# Nanobody variants against a DNA-binding protein from Bacillales

Target, a Bacillales DNA-binding protein or one domain of it: MLKNPPLVVDNTVISVYGKSNQFTLLESLYAGNIIIPTEVITEAIVIPSLEAQIKRALGNGWLQEHRINYVDHPNQLKNFARLRKRFGDGESAVMAIAKDQNCTVGSDDLRATHKYCRTNSIPMLGSLGILYDSYDRDHIDEQEGQAILTDMLSKGYRCPVKKFNEILEWFQNGKGRELF

Starting nanobody, numbered sequentially along the chain: QVQLQESGGGLVQAGGSLRLSCAASGGTLSFYDMGWFRQAPGKEREFVAASNSIDGNTYYADSVRGRFTISRDNAKNTVYLEMNSLKPEDTAVYYCAAAYYGGIDLRSREEYDFWGQGTQVTVSS

This is the structural model for those sequences.
């Protein structure tokens, strides 16, 4: 369950869940509490299958686009511009939105994005954390979790473990929660 | 957060061998990229060896390549540095370091967020 809604997702999380056809899981967990910055959409739609899935999600309304603009978000816009000098557009948008709105970053970048989130006391949730959340909230069981993880790995997701039970142990013992 | 404790340092003759251990608590090493660094008196902390947690690739400083081996024992939640053919120039405090998985540049000390207290290795001629 999100401590600080909404979840502001970057291209890493969207790609993992889109490539494995698990947008339904994101909808089940976070409908009405998940947003995607315009800059992230621009990065993701270079892959046609992600474009189709994102368009459906936006049309369905469970995923909402977030556009940073001067009128509604002057502080986000200033911070976004500053961050873009050091980071990509999608990363900068996610960071600026989350800092201004005190919400949760959805990202698998455990270096630059994670460091920014720690420094600014911004909660962060990655693809493994989302998968754990779905298990913890009874949307999937252990067997389903293993199947989803195996499929994610086969489609290019890079993770240090192959067994879903290792992920469960990591989050249940509190060590994964330190990360996410 | 993960806590790291080095052991196995000591005094050894040139040409000898040592195995350093880095025991982790508060974290599962499978989820961390691991590195060894060293610092001689009056010098900056320098890279020695690293292990990528995802693909298992290892990296070594040129000065230790072929002599030192980094390895993991996940069952013991411990990483090792096996040091062979030791030279007086290897004398230093050796530090174990950890970073969350997914790193690109494992040679840079700035990539690592968690550090042990260090263990002294002294190689006499």
């Amino acid at each position: 369950m999100l401590k600080n809604p909404p979840l502001v997702v970057d291209n890493t999380v969207i790609s993992v869940y889109g490539k494995s056809n698990q947008f339904t899981l994101l909808e089940s967990l976070y409908a009405g509490n998940i947003i995607i910055p315009t800059e992230v959409i621009t990065e993701a739609i270079v892959i046609p299958s992600l474009e189709a899935q994102i368009k459906r999600a936006l049309g369905n309304g469970w995923l909402q686009e977030h556009r940073i603009n001067y009128v509604d978000h002057p502080n986000q816009l200033k911070n976004f511009a500053r961050l873009r000098k050091r980071f990509g557009d999608g990363e900068s948008a996610v960071m600026a939105i989350a800092k201004d709105q005190n919400c949760t970053v959805g990202s698998d970048d455990l270096r630059a994005t994670h460091k920014y989130c720690r420094t600014n006391s911004i909660p962060m949730l990655g693809s493994l954390g989302i998968l754990y959340d779905s298990y913890d909230r009874d949307h999937i069981d252990e067997q389903e979790g293993q199947a989803i993880l195996t499929d994610m790995l086969s489609k290019g997701y890079r993770c240090p473990v192959k067994k879903f039970n290792e992920i469960l142990e990591w989050f249940q013992n509190g060590k994964g929660r330190e990360l996410f | 957060q993960v806590q790291l404790q080095e052991s196995g340092g000591g005094l050894v003759q040139a040409g000898g061998s040592l195995r350093l251990s880095c025991a982790a608590s508060g974290g599962t090493l499978s989820f961390y990229d691991m590195g060894w660094f060293r610092q001689a008196p009056g010098k900056e902390r320098e890279f020695v060896a690293a292990s990528n947690s995802i693909d298992g690739n290892t990296y070594y400083a040129d000065s230790v390549r072929g002599r030192f081996t980094i390895s993991r024992d996940n069952a013991k939640n411990t990483v090792y540095l096996e040091m062979n053919s030791l030279k007086p120039e290897d004398t230093a405090v050796y530090y174990c370091a950890a970073a969350y998985y997914g790193g690109i540049d494992l040679r840079s000390r700035e990539e690592y967020d968690f550090w042990g207290q260090g263990t002294q290795v002294t190689v006499s001629s």

All structures and binding effects described here come from computation, and none has been measured.

## 1. Mutant T28S, S53W, Y101R

With T28S, S53W and Y101R, the nanobody is predicted to bind far worse than the starting design, which remains the incumbent. Its Tyr101, in CDR3, rests against the target's Leu110, Pro160 and Trp170, while Thr28 and Ser53 only graze the surface. A charged arginine may suit that nonpolar patch poorly, but the mutant has no reliable pose to confirm this.

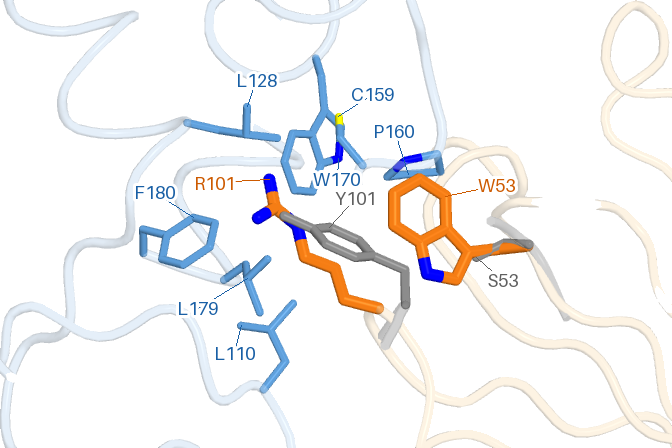
Y101R and S53W overlaid on the earlier pose near target Leu110, Pro160 and Trp170, with old side chains gray, new ones orange and target residues blue. In every panel, a dashed line is a polar contact in that particular model; the text counts only contacts that most of the models share.

## 2. Mutant Y100Q, Y101D, G103K

Y100Q, Y101D and G103K rank far lower, with no dependable binding geometry. In the incumbent, Tyr100 lies against the target's Leu110, His114 and Leu179, and its backbone hydrogen-bonds to target Arg111. Exchanging both CDR3 tyrosines for polar residues probably sacrifices nonpolar contact, and Lys103 could also repel Arg111.

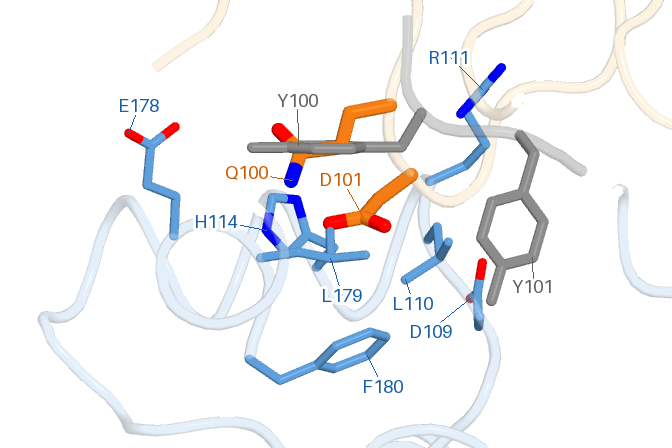
Y101D and Y100Q overlaid on the earlier pose, with target Leu110, Arg111, His114 and Leu179.

## 3. Mutant S53L, Y100M, Y101E

The modelled interface deteriorates sharply with S53L, Y100M and Y101E. Methionine keeps binder position 100 hydrophobic, but both rings over target Leu110 are gone and position 101 gains a charge. The placement becomes uncertain, and these effects cannot be separated from that of enlarging Ser53 in CDR2.

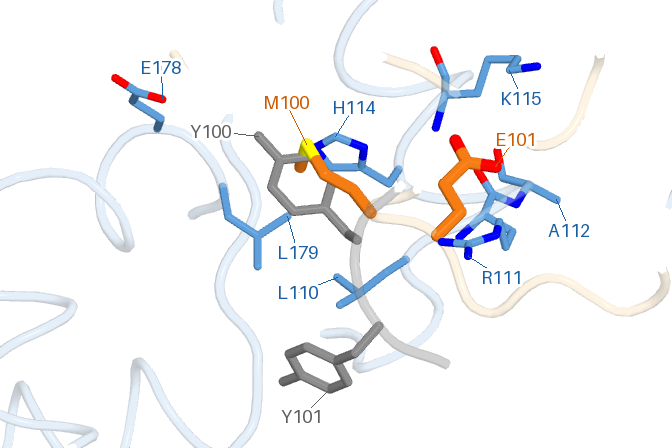
Y101E and Y100M overlaid on the earlier pose, with target Leu110, His114 and Leu179.

## 4. Mutant G27Y, T28I, D55N

Combining G27Y, T28I and D55N puts the mutant far behind in the prediction, without a credible pose. The incumbent's Asp55, in CDR2, forms a salt bridge with target Arg158 that neutral asparagine cannot reproduce. The larger CDR1 residues might also crowd the target's Lys175 and Trp170, which Gly27 and Thr28 only brush.

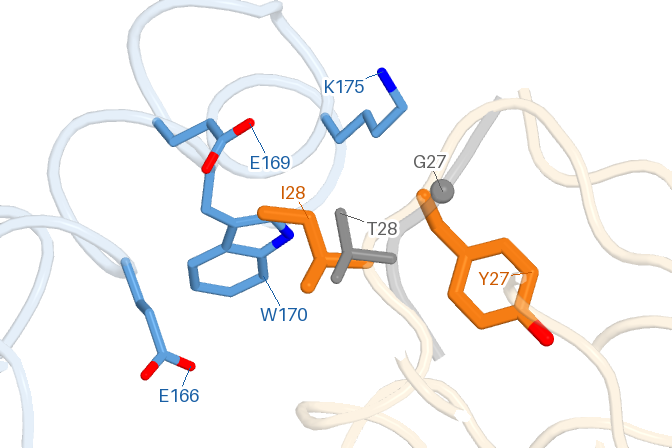
T28I and G27Y overlaid on the earlier pose, with target Trp170 and Lys175.

## 5. Mutant S53F, G102W

S53F with G102W is predicted to bind much worse. The binder's Ser53 and Gly102 make only marginal contact with target Pro160 and Arg111, respectively. Large rings may not fit there, or losing glycine may strain CDR3, though the model is too uncertain to say.

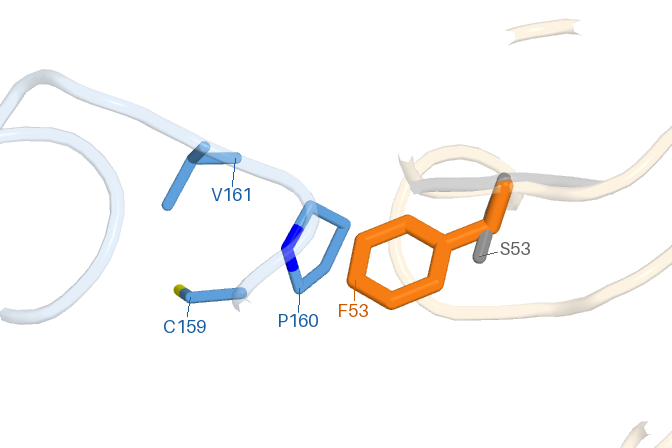
S53F overlaid on the earlier pose, with target Cys159, Pro160 and Val161.

## 6. Mutant D33G, A99V

The pair D33G and A99V ranks far below the incumbent and has no trustworthy placement. Glycine removes the salt bridge from CDR1 Asp33 to target Arg111, and valine adds bulk at Ala99, just beside that arginine. Either replacement could disturb how the binder receives it.

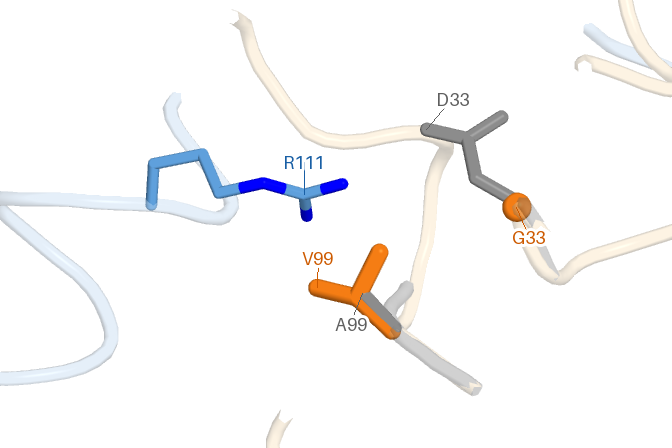
D33G and A99V overlaid on the earlier pose, with target Arg111.

## 7. Mutant F31W

With F31W, the modelled interface improves, and this mutant becomes the incumbent. Phe31 in CDR1 sits against the target's Pro160, Val161 and Trp170. Tryptophan keeps those contacts and also reaches Leu128 and Ile167, so the gain plausibly comes from its larger ring covering more of this hydrophobic patch.

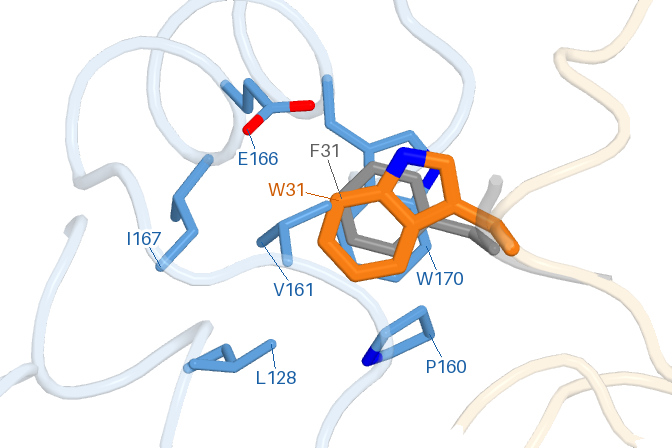
F31W with target Leu128, Pro160, Val161, Ile167 and Trp170.

## 8. Mutant Y101Q, G103D

Y101Q and G103D come out far behind the Trp31 incumbent in the prediction. In that design, Tyr101 contacts the target's Leu110, Cys159 and Pro160, and its backbone hydrogen-bonds to Arg111. Asp103 could in principle pair with that arginine, yet no convincing pose emerges. Loss of the tyrosine ring is again a likely contributor.

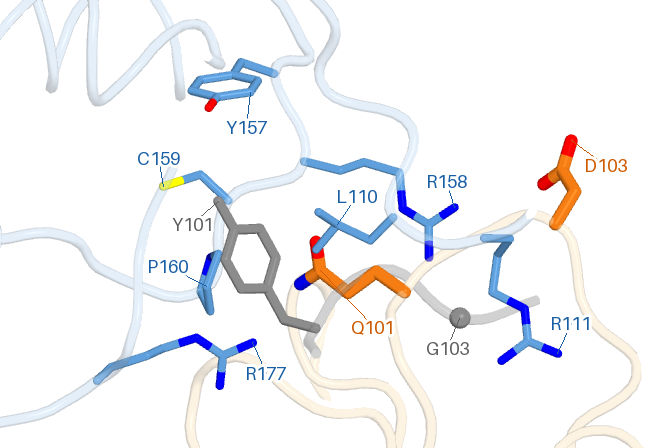
Y101Q and G103D with target Leu110, Arg111, Cys159 and Pro160.

## 9. Mutant Y100W

On its own, Y100W is predicted to bind far worse. The larger ring replaces a tyrosine that fits against the target's Leu110, His114 and Leu179, and the binder's placement becomes unreliable. The old contacts do not explain this, although the surrounding CDR3 sequence may accommodate tryptophan poorly.

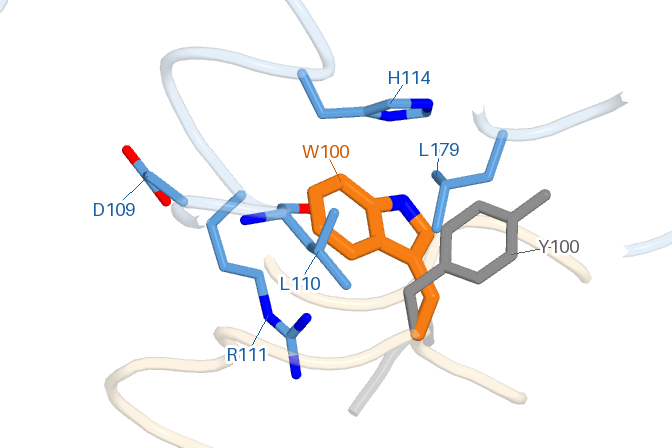
Y100W overlaid on the earlier pose, with target Leu110, His114 and Leu179.

## 10. Mutant S53R, D55G, L106V

A steep drop in rank follows S53R, D55G and L106V. The binder loses the Asp55 salt bridge and gains a positive charge nearby, probably a poor match for target Arg158. Leu106 has little contact with the target, and without a settled pose the role of shortening it is unknown.

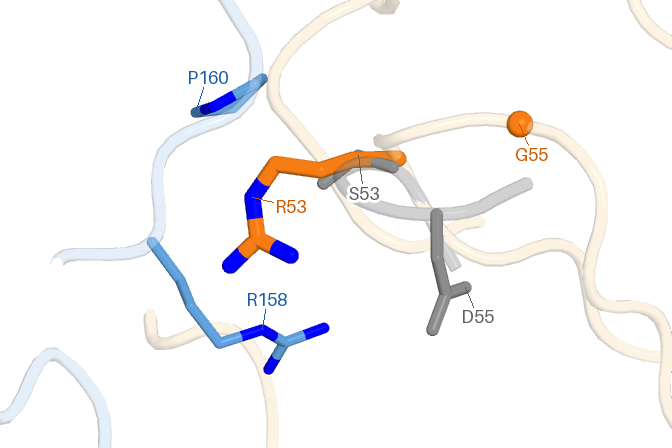
S53R and D55G overlaid on the earlier pose, with target Arg158 and Pro160.

## 11. Mutant W31F, E111D

The modelled interface deteriorates greatly with W31F and E111D, leaving the pose in doubt. Because W31F restores the original residue, this mutant is the starting design with only E111D, which casts suspicion on that replacement. The binder's Glu111, in CDR3, forms a salt bridge with the target's Arg111, and aspartate may be too short to maintain it.

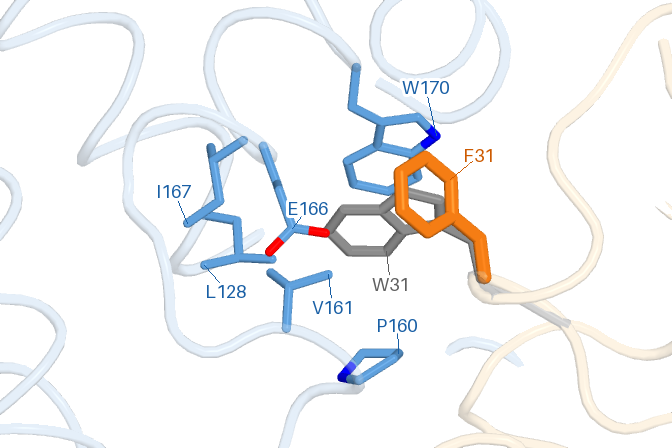
W31F overlaid on the earlier pose, with target Leu128, Pro160, Val161, Ile167 and Trp170.

## 12. Mutant Y100W, G103S

Y100W together with G103S is predicted to bind better, and both are carried into the new incumbent. Trp100 keeps the contacts with target Leu110 and Leu179 and the backbone hydrogen bond to Arg111, while exchanging His114 for Trp170 and Glu178. Ser103 hydrogen-bonds to Arg111, which glycine only skimmed.

This mutant differs from mutant 9 only by G103S, so serine makes the difference when Trp100 is present, perhaps by steadying CDR3. Its effect alongside Tyr100 is untested.

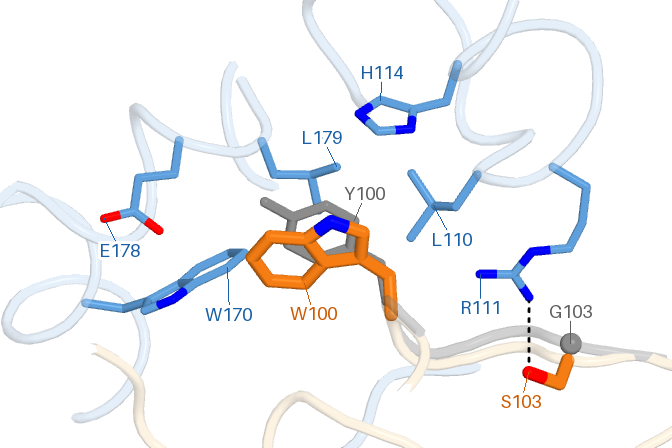
Y100W and G103S with target Leu110, Arg111, Trp170, Glu178 and Leu179.

## 13. Mutant Y32H, I54Y, D55E

Y32H, I54Y and D55E rank lower than the incumbent. Tyr54 retains the target's Arg158 and Cys159 but loses isoleucine's contact with Pro160. Glu55 fails to keep the Arg158 salt bridge despite its charge, suggesting that length matters, and His32 makes no lasting contact.

In CDR3, Tyr101 and Gly102 lose their backbone hydrogen bonds to target Arg111, and Tyr101 leaves Cys159. Added packing between binder Glu111 and target Arg111 apparently does not compensate.

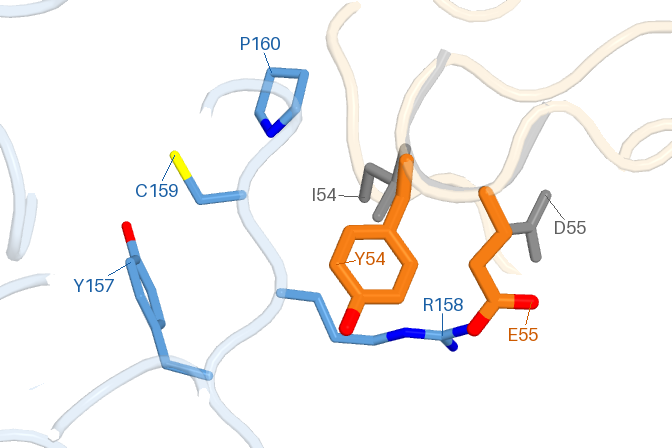
I54Y and D55E with target Arg158, Cys159 and Pro160.

## 14. Mutant S30D, W31L, Y101L

Predicted binding is much worse with S30D, W31L and Y101L, and no clear pose remains. The incumbent's Trp31 and Tyr101 both contact target Pro160. Leucines preserve hydrophobicity but may not fill the space of those rings, while Asp30 introduces a charge near the same proline.

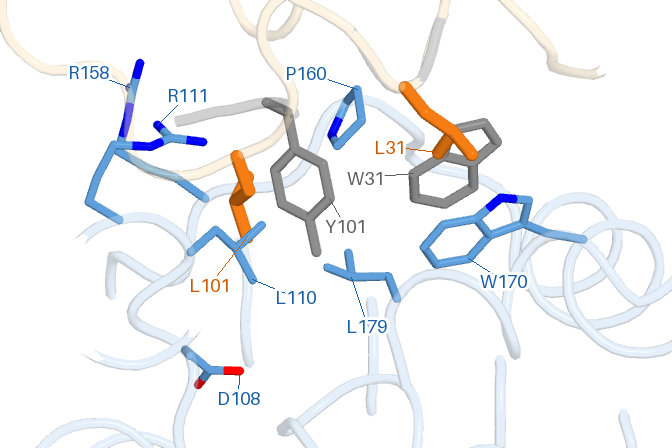
Y101L and W31L overlaid on the earlier pose, with target Leu110, Pro160 and Trp170.

## 15. Mutant W31F, N52E, I104E

W31F, N52E and I104E come out ahead in the prediction, and the mutant takes over as incumbent. Phe31 keeps the target's Pro160, Val161 and Trp170 but gives up Leu128. Glu52, like the asparagine before it, only brushes target Arg158, and Glu104 has no persistent contact. Tyr101 also loses target Cys159, and Gly102 its backbone hydrogen bond to Arg111.

These contacts do not explain the gain. Extra negative charge near the target's arginines may help, but no single replacement can be credited.

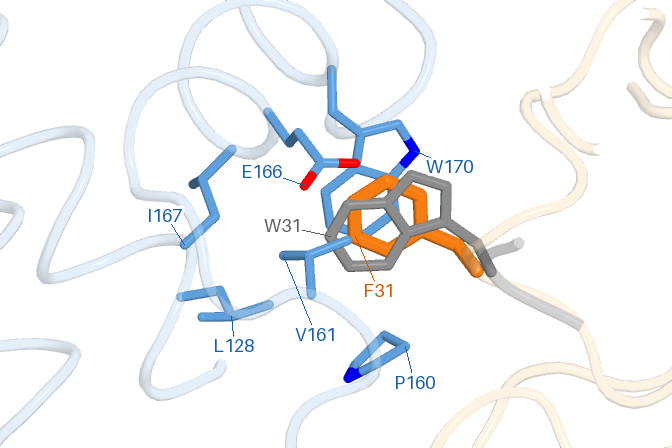
W31F with target Leu128, Pro160, Val161 and Trp170.

## Final design

Mutant 15 is the best overall, ranking far above the start with a confidently predicted interface. It carries N52E, Y100W, G103S and I104E, with position 31 back to phenylalanine.

Final sequence: QVQLQESGGGLVQAGGSLRLSCAASGGTLSFYDMGWFRQAPGKEREFVAASESIDGNTYYADSVRGRFTISRDNAKNTVYLEMNSLKPEDTAVYYCAAAWYGSEDLRSREEYDFWGQGTQVTVSS

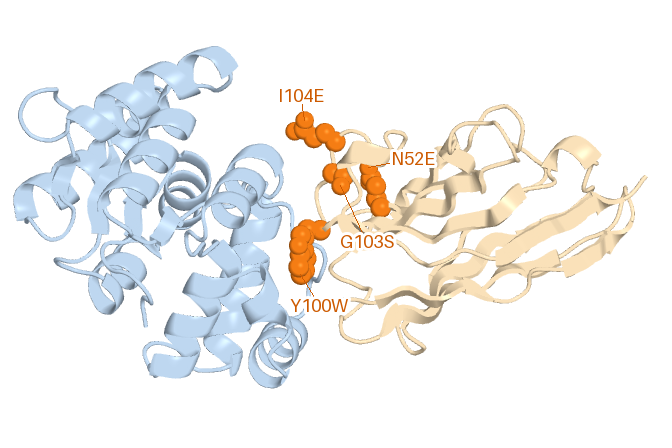
The final complex, with the target pale blue, the binder pale orange and side chains that differ from the start as orange spheres.

## What the target wants from a binder

The predictions favor aromatic rings on the target's nonpolar surface. Binder position 31 takes phenylalanine or tryptophan against Pro160, Val161 and Trp170. Tyr101 covers the target's Leu110 and Pro160, and every mutant replacing it ranks far lower, though always alongside other replacements. Position 100, against Leu110 and Leu179, suits tyrosine, or tryptophan accompanied by Ser103. Binder Ile54 adds packing along target residues 158 to 160.

The target's arginines favor well-placed polar partners. Arg111 receives a salt bridge from binder Glu111 and hydrogen bonds from Ser103 and the backbone at positions 100 and 101, while Arg158 pairs with binder Asp55. The backbone of framework Gln1 also hydrogen-bonds to target Glu178.

The predictions discourage removing the aromatic rings, pairing Trp100 with Gly103, and changing the charge or length of Asp55 or Glu111. Larger residues at binder position 53 also appear only in poorly ranked mutants, although that evidence comes entirely from combined replacements.